Interviewer: How does an antibody grip a surface that mixes charged lysines, hydrophobic side chains and exposed backbone? That is the problem posed by this site on an adhesin domain-containing protein from Bacillota.

The target sequence is: MIDGNYNVILKTPMGAKKGELHLEATNDVLTGNITVGGKGTALENGTVSGDNFSFSGSLKSALGNITYDCSGTVEENALVATVKTKKGNFQLKGNRK

The starting antibody Fv is: VH: QVQLQQPGAELVMPGASVKLSCKASGYTFTDSLMHWVKQRPGEGLEWIGEIYTEDDIRNDNQKFKGKATLTVDKSSSTAYMQLSSLTSEDSAVYYCAREEVDSLREDFMDYWGQGTSVTVSS VL: DIQMTQSPSSLSASLGGKVTITCKASQDINKFLAWYQHKPGKGPRLLIHYASRLQPGIPSRFSGSGSGRDYSFSISNLEPVDIATYYCLQYQLGSTFGAGTKLELK

Structure prediction before any mutation:
């Protein structure tokens, strides 16, 4: 379904950053991890309903820890999501590896 | 030296399609996004979309959905844009522009091609 | 879609003077705004990104500022080389250019 590994691009104020997103769904619970800019962390509070997903977390950056809420959809091989933070909403897009 | 080579001109018939090329050299093609930008005569710049050259992740301007299709050929380091169902509104100069992914300079579209002039004739 | 309203559409200014160009976004773009210089026969040149961060090699007489929906760009000590059309570009959601400002020296 949405399970798999995705190459992703996150559009940030510091430019486009590549990353990887690993998704595992067990019933309506979503687990996995995300790596962006070489820094990775496990997904928190992940949920999935059909092709829709959400998760949260925090990533360490040069400017400190950035907490986020991510929600989006997967259709076949394409992933589209919005990453909401205190500093704004960032677009995340990806394709299944 | 980063270069983006585009053909200078294309003359095409209304209702046809054209596939514009942008050949990259002087950098690692797969570490980049390729953007496409339209400029009609006497008008400003209009962003069409972008594609991540490593695995074809696209971000398209909704205005060009159904009109423009972005693709890449990694083996030849070439990005393409196909314009379909051509009308006189599609007569313009089309630029490709590179954005480095994970850029240390934190750049956006930093290197541009010289543009391809598309003329849709009757 | 995010719309960008750029003002003015054209400017005439004297050598050594200062000009200011503004862009207003249809929604908050959180400083995801760039400024480009475009001269005929060449591709556009990136001057500023993230509203105020000057690209390496760009003279300090170029500056940008703003937040939220309202942004401005200034050139001081105008030189003949500054004759060009200038564009803002939002890049928070897709990308949208402003309509451009043609700068002429008088």
């Amino acid at each position: 379904m949405i399970d798999g590994n995705y190459n992703v691009i996150l559009k940030t104020p510091m430019g486009a950053k590549k990353g990887e997103l690993h998704l595992e769904a067990t019933n309506d619970v979503l687990t996995g991890n995300i790596t962006v800019g070489g820094k990775g962390t496990a997904l928190e509070n992940g949920t999935v309903s059909g092709d829709n997903f959400s998760f949260s977390g925090s990533l360490k950056s040069a400017l400190g820890n950035i907490t986020y809420d991510c929600s989006g959809t997967v259709e076949e091989n394409a992933l589209v999501a919005t990453v909401k933070t205190k500093k704004g909403n960032f677009q995340l897009k990806g394709n299944r590896k | 030296q980063v270069q983006l080579q585009q053909p200078g001109a294309e003359l095409v018939m209304p209702g046809a399609s054209v596939k514009l090329s942008c050949k990259a050299s002087g950098y690692t093609f797969t570490d980049s996004l390729m953007h496409w930008v339209k400029q009609r005569p006497g008008e400003g710049l209009e962003w069409i979309g972008e594609i991540y050259t490593e695995d074809d992740i696209r971000n398209d301007n909704q205005k060009f959905k159904g009109k423009a299709t972005l693709t890449v050929d990694k083996s030849s380091s070439t990005a393409y844009m196909q314009l379909s169902s051509l009308t006189s509104e599609d007569s313009a100069v089309y630029y490709c522009a590179r954005e480095e992914v994970d850029s240390l300079r934190e750049d956006f579209m930093d290197y541009w091609g010289q543009g391809t002039s598309v003329t849709v004739s009757s | 879609d995010i719309q960008m309203t750029q003002s003015p559409s054209s400017l005439s200014a004297s050598l050594g003077g200062k000009v200011t160009i503004t862009c207003k976004a249809s929604q908050d773009i959180n400083k995801f705004l760039a400024w480009y210089q475009h001269k005929p026969g060449k591709g556009p040149r990136l001057l500023i990104h993230y509203a105020s961060r000057l690209q390496p090699g760009i003279p300090s007489r170029f500056s940008g500022s703003g937040s939220g929906r309202d942004y401005s760009f200034s050139i001081s000590n105008l030189e003949p080389v500054d004759i060009a059309t200038y564009y803002c570009l939002q890049y928070q959601l897709g990308s949208t250019f402003g309509a451009g400002t043609k700068l002429e020296l008088k």

Designer: The site is built from strands and their adjoining loops. Every structure here, and every gain, loss or tie in binding, is computed rather than measured. Numbering runs sequentially along each chain, not by an antibody scheme.

Interviewer: If the binder carries heavy-chain p.His35Asp and p.Ser103Gln, does binding get stronger?

Designer: No, it is predicted to weaken greatly. His35 in CDR-H1 only grazes target Lys11, and Ser103 in CDR-H3 only grazes target Lys17. The variant has no reliable modelled placement, so contacts cannot explain the loss, and neither mutation can be singled out.

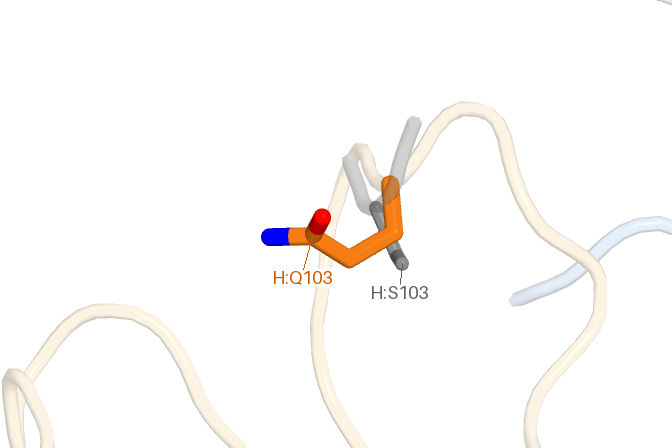
Heavy-chain p.Ser103Gln, with the old side chain gray and the new one orange; target residues, blue in these close-ups, are too distant to appear here. Throughout, dashed lines are the polar contacts of just the one model drawn; the discussion ignores those that don't recur across predictions.

Interviewer: How would you classify heavy-chain p.Tyr52Glu: binding increased, decreased or unchanged?

Designer: Essentially unchanged, by prediction. Tyr52 in CDR-H2 rests against target Ile9. Glutamate keeps that contact and, along with heavy-chain Asp55, forms a salt bridge to target Lys18, while heavy-chain Val101 loses target Ala16. The new charge pairing may just offset lost packing and the cost of shedding water. Tyrosine stays.

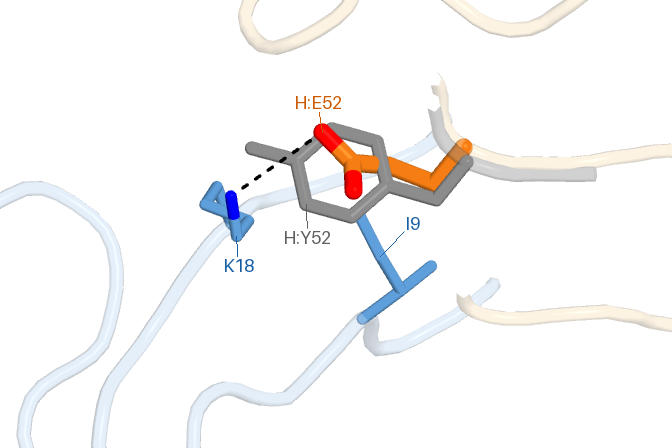
Heavy-chain p.Tyr52Glu with target Ile9 and Lys18.

Interviewer: Is the heavy-chain p.Arg58Ser variant a stronger or weaker candidate?

Designer: Weaker, the prediction suggests. This CDR-H2 position hydrogen-bonds to target Lys93 through its backbone, which serine also does. Neighbouring heavy-chain Asn59, however, loses its own hydrogen bond to Lys93, so arginine may help hold the loop in shape. It is retained.

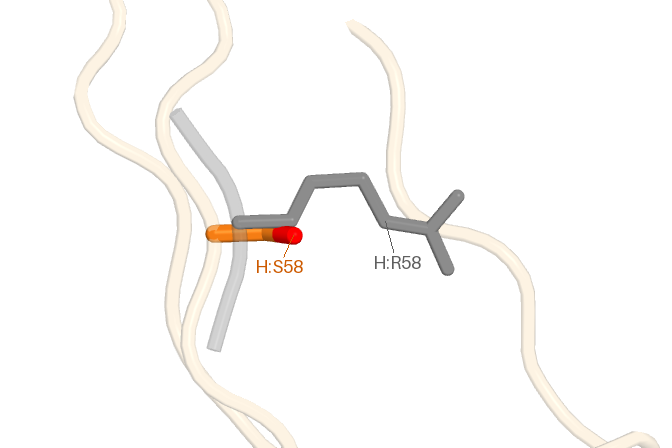
Heavy-chain p.Arg58Ser, with no target residue near enough to draw.

Interviewer: Does heavy-chain p.Glu106Pro make the association less stable?

Designer: No, the modelled association becomes more stable, and this is now the best design so far. Both residues lie against target Met14 from CDR-H3, so the contacts alone show no reason. Proline plausibly offers methionine a better, nonpolar partner while stiffening the loop.

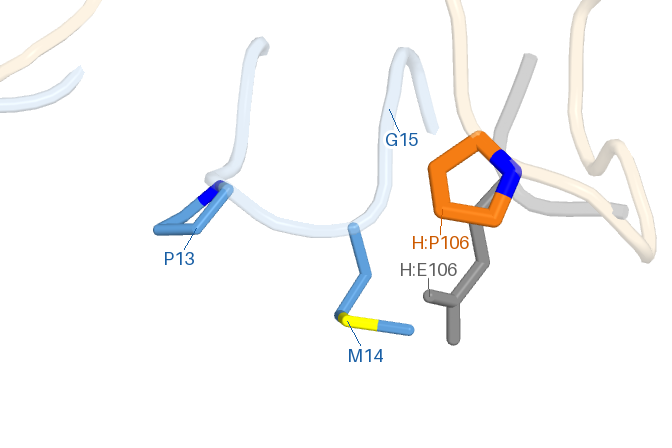
Heavy-chain p.Glu106Pro with target Pro13, Met14 and Gly15.

Interviewer: With heavy-chain p.Pro106Asn on that design, does binding strengthen?

Designer: No, it is expected to weaken. Asparagine still touches target Met14, and heavy-chain Asp102 gains contact with target Lys17. Since neutral asparagine also trails proline, removing glutamate's charge is probably not the whole story; the ring's rigidity or greasiness seems to matter. Proline stays.

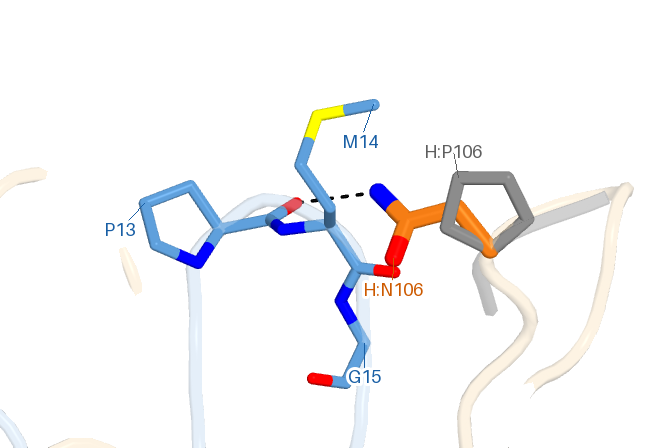
Heavy-chain p.Pro106Asn with target Pro13, Met14 and Gly15.

Interviewer: Which way does heavy-chain p.Phe108Trp move binding, if at all?

Designer: Predicted binding decreases. Phe108 in CDR-H3 scarcely reaches target Lys11, whereas tryptophan presses against it. The extra contact doesn't pay, perhaps because the larger ring crowds a lysine already paired with heavy-chain Glu50 and Glu99. Phenylalanine is kept.

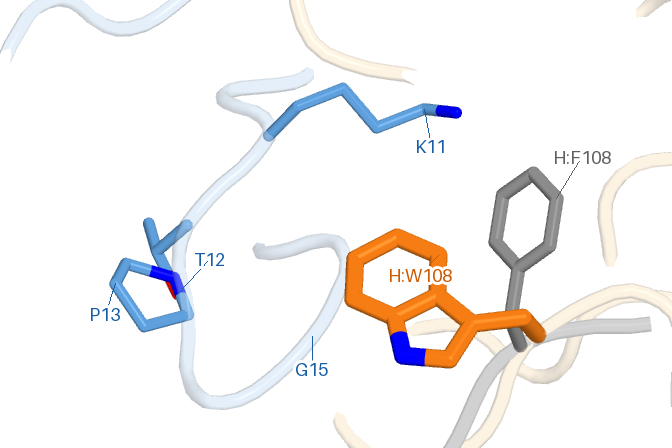
Heavy-chain p.Phe108Trp with target Lys11, Thr12, Pro13 and Gly15.

Interviewer: Would heavy-chain p.Ile57Lys make a stronger or weaker candidate?

Designer: Far weaker, as computed. Ile57 in CDR-H2 nestles against target Asn7, Val8, Lys93, Gly94 and Asn95. With lysine, no dependable arrangement of the complex emerges. I infer that a flexible, positive side chain fits this snug spot poorly, especially beside Lys93. Isoleucine remains.

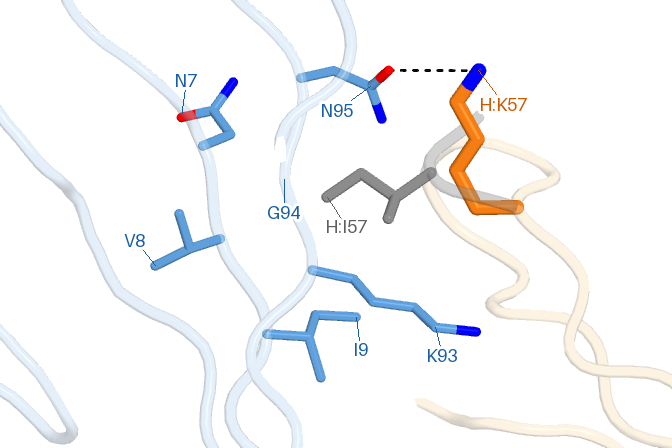
Heavy-chain p.Ile57Lys with target Asn7, Val8, Ile9, Lys93, Gly94 and Asn95.

Interviewer: Does light-chain p.Phe32Leu destabilize the association?

Designer: No, predicted stability rises, making this the best design so far. Phe32 in CDR-L1 meets target Thr12, Pro13 and Phe90, while leucine keeps only Pro13. The contacts don't account for the gain, though a nonaromatic side chain may settle more easily against this loop.

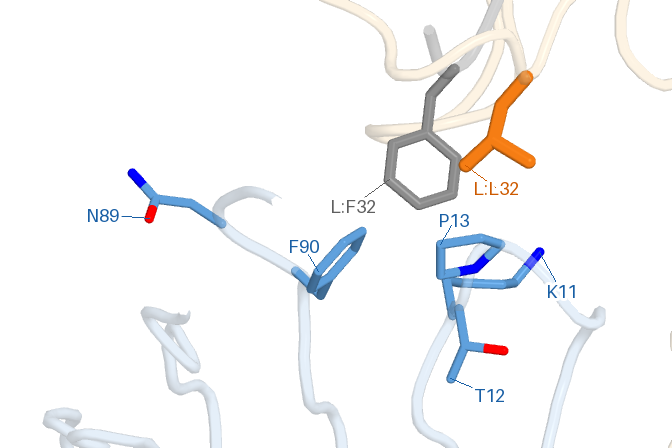
Light-chain p.Phe32Leu with target Lys11, Thr12, Pro13, Asn89 and Phe90.

Interviewer: If the binder carries heavy-chain p.Val101Pro, is binding stronger?

Designer: No, the prediction is much weaker binding. Val101 in CDR-H3 sits against target Ile9, Ala16, Lys17 and Lys18. The proline variant's placement is uncertain, but its ring could distort the backbone just where heavy-chain Asp102 pairs with the target strand. Valine stays.

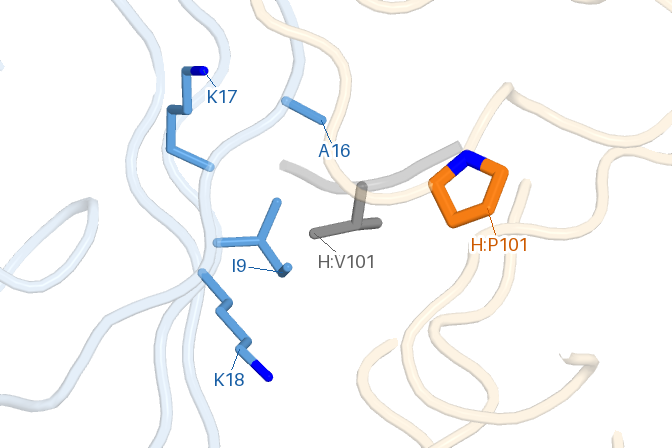
Heavy-chain p.Val101Pro, laid onto the earlier design's pose, with target Ile9, Ala16, Lys17 and Lys18.

Interviewer: How do you classify heavy-chain p.Glu99Ser together with p.Phe108Tyr?

Designer: As a predicted decrease. In CDR-H3, Ser99 gives up glutamate's salt bridge to target Lys11 and finds no lasting contact, while Tyr108 only brushes that lysine, as phenylalanine does. Heavy-chain Ser103 gains a backbone hydrogen bond to target Lys17, and heavy-chain Asp55 loses its bond to target Asn7. The missing salt bridge is a plausible cause, but it isn't tested alone. Neither mutation is kept.

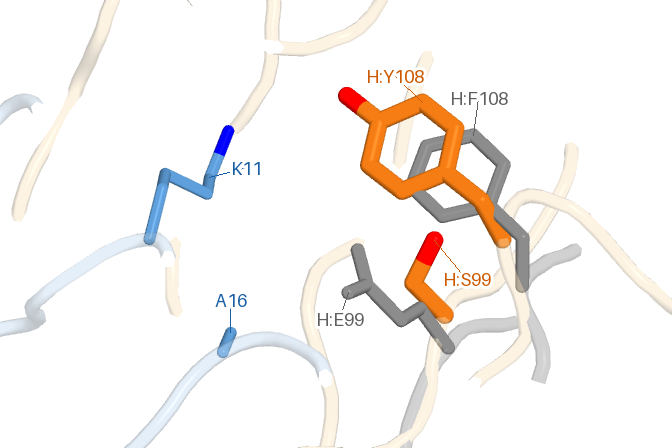
Heavy-chain p.Glu99Ser and p.Phe108Tyr with target Lys11 and Ala16.

Interviewer: Is heavy-chain p.Asp102Thr a stronger or weaker prospect?

Designer: Much weaker, it seems from the model. Asp102 in CDR-H3 pairs backbone to backbone with target Ala16 and hydrogen-bonds to the backbone of target Lys18. Threonine loses these bonds and merely skims Ala16, and heavy-chain Val101 comes away from target Lys17 and Lys18. Aspartate, which stays, apparently fastens this stretch of loop to the strand.

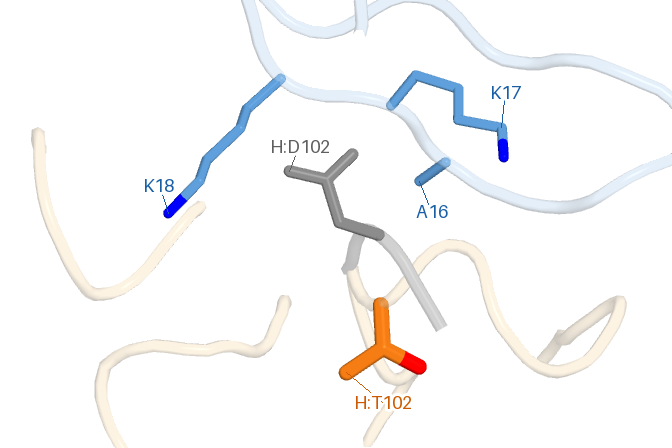
Heavy-chain p.Asp102Thr with target Ala16, Lys17 and Lys18.

Interviewer: Is the association less stable with heavy-chain p.Ile57Leu?

Designer: Yes, it is computed to be less stable, so isoleucine is retained. Leucine keeps target Lys93, Gly94 and Asn95 but trades Asn7 and Val8 for Ile9. Heavy-chain Asp55 also loses packing against target Asn7, and heavy-chain Asp56 its backbone hydrogen bond to target Asn95. These side chains are isomers, so the position of the branch seems to matter.

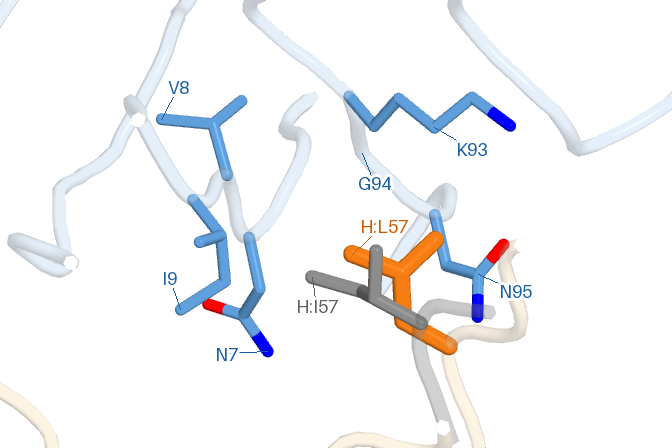
Heavy-chain p.Ile57Leu with target Asn7, Val8, Ile9, Lys93, Gly94 and Asn95.

Interviewer: Would light-chain p.Leu93Asn strengthen binding?

Designer: No, modelled binding weakens, and leucine stays. Leu93 in CDR-L3 lightly touches target Gln91. Asparagine hydrogen-bonds to it, and light-chain Asn30 gains contact with target Gly88. Those additions don't explain a loss, although a new hydrogen bond may gain little when it only replaces one to water.

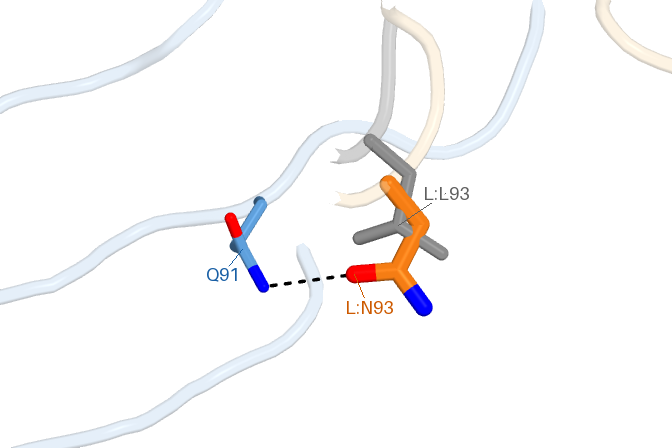
Light-chain p.Leu93Asn with target Gln91.

Interviewer: Increased, decreased or unchanged for heavy-chain p.Leu33Glu?

Designer: Decreased, in the prediction. Leu33 in CDR-H1 just reaches target Lys11 and Ala16. Glutamate makes salt bridges to target Lys11 and Lys93, and heavy-chain Glu50 also engages Lys93. Heavy-chain Pro106 gains target Gly15, and the backbone of light-chain Gly94 bonds to target Gln91. But heavy-chain Asn59 lets go of Lys93, and heavy-chain Val101 of target Lys17. Burying another acid near Glu50 and Glu99 may cost more than it returns. Leucine is kept.

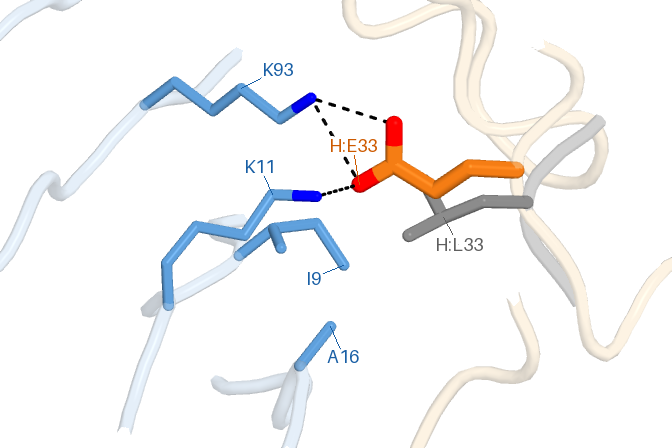
Heavy-chain p.Leu33Glu with target Ile9, Lys11, Ala16 and Lys93.

Interviewer: Do heavy-chain p.Asp55Tyr and p.Val101Pro together give a stronger or weaker candidate?

Designer: A far weaker one is predicted, and both are dropped. Tyr55 in CDR-H2 keeps packing on target Asn7 and the backbone bond to target Asn95, but loses the hydrogen bond to Asn7. Pro101 retains only target Ala16, while heavy-chain Asp31 gains a salt bridge to target Lys18. The proline alone already fares very badly, so this says little about tyrosine.

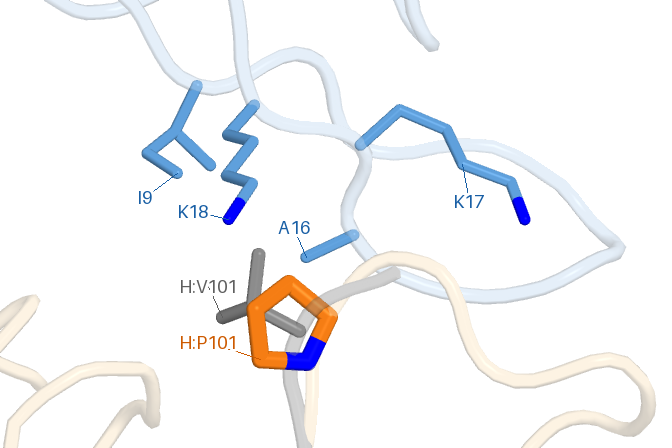
Heavy-chain p.Val101Pro with target Ile9, Ala16, Lys17 and Lys18.

Interviewer: Does heavy-chain p.Asp55Asn with light-chain p.Leu32Met make the association less stable?

Designer: No, it is expected to be more stable, and the pair becomes the best design so far. Where leucine meets only target Pro13, methionine also reaches Lys11, Thr12 and Phe90, perhaps because its flexible chain follows the surface. Asn55 loses the hydrogen bond to target Asn7 but keeps the packing there and the backbone bond to target Asn95. Heavy-chain Val101 loses target Lys17. Neither mutation can be credited separately.

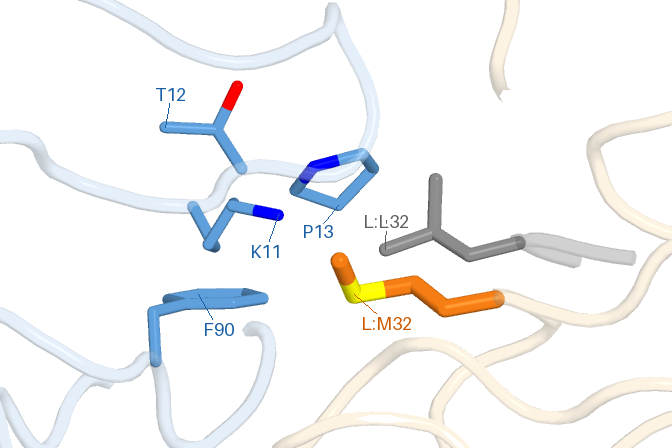
Light-chain p.Leu32Met with target Lys11, Thr12, Pro13 and Phe90.

Interviewer: If the binder carries heavy-chain p.Glu50Arg and p.Asp102Tyr, does binding get stronger?

Designer: No, predicted binding falls sharply, and the complex cannot be placed with confidence. Arginine puts a positive charge where Glu50 in CDR-H2 pairs with target Lys11. Tyrosine puts a bulky ring where Asp102 bonds to the backbone of target Ala16 and Lys18. Either could be responsible, and neither is carried forward.

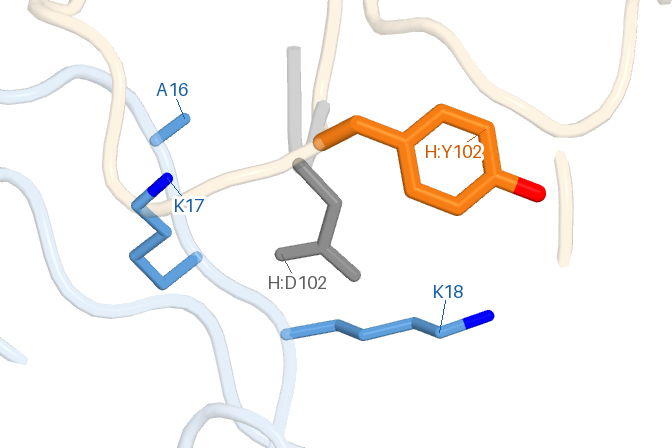
Heavy-chain p.Asp102Tyr, laid onto the earlier design's pose, with target Ala16, Lys17 and Lys18.

Interviewer: How would you classify heavy-chain p.Ile57Ser?

Designer: As a large computed decrease, so isoleucine stays. Of its target contacts, serine keeps only Gly94. Heavy-chain Asn55 swaps packing on target Asn7 for a hydrogen bond to its backbone, and heavy-chain Asp56 loses its backbone bond to target Asn95. Serine is probably too small and polar to fill the space.

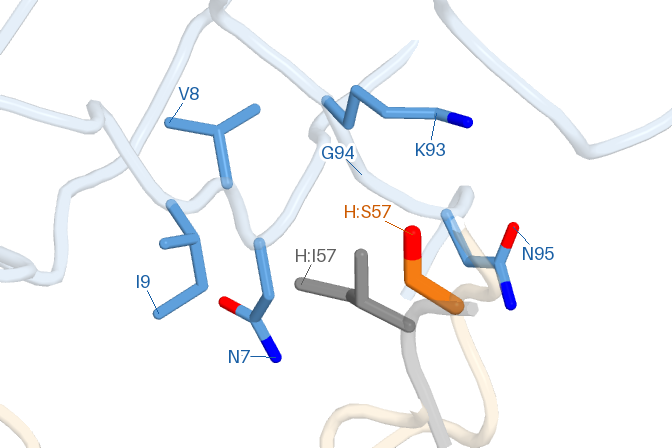
Heavy-chain p.Ile57Ser with target Asn7, Val8, Ile9, Lys93, Gly94 and Asn95.

Interviewer: Which design comes out best overall?

Designer: The one with heavy-chain p.Asp55Asn and p.Glu106Pro and light-chain p.Phe32Met, relative to the start. It is predicted to bind far better than the starting antibody, with a confidently modelled interface.

Its sequence is: VH: QVQLQQPGAELVMPGASVKLSCKASGYTFTDSLMHWVKQRPGEGLEWIGEIYTENDIRNDNQKFKGKATLTVDKSSSTAYMQLSSLTSEDSAVYYCAREEVDSLRPDFMDYWGQGTSVTVSS VL: DIQMTQSPSSLSASLGGKVTITCKASQDINKMLAWYQHKPGKGPRLLIHYASRLQPGIPSRFSGSGSGRDYSFSISNLEPVDIATYYCLQYQLGSTFGAGTKLELK

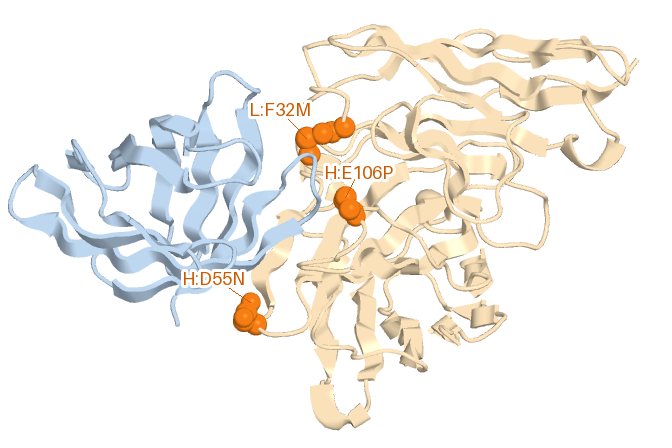
The whole final complex, with the target pale blue, the binder pale orange and side chains that differ from the start as orange spheres.

Interviewer: What does this target want from a binder?

Designer: The predictions favor a precisely shaped hydrophobic residue, isoleucine, at heavy-chain 57, against the target strands bearing Asn7 and Lys93, with heavy-chain Arg58 and Asn59 alongside. They favor compact valine and aspartate at heavy-chain 101 and 102 along target Ala16 to Lys18, and keeping the acids at heavy-chain 50 and 99 paired with target Lys11. At the target loop carrying Pro13 and Met14, they favor proline at heavy-chain 106 and a nonaromatic hydrophobic residue at light-chain 32: leucine, or methionine alongside heavy-chain Asn55.

They disfavor lysine, serine and even leucine at heavy-chain 57, proline at heavy-chain 101, threonine at heavy-chain 102 and tryptophan at heavy-chain 108. Nor do they reward polar contacts for their own sake: added salt bridges from heavy-chain 33 or 52 and a hydrogen bond from light-chain 93 bring no predicted gain.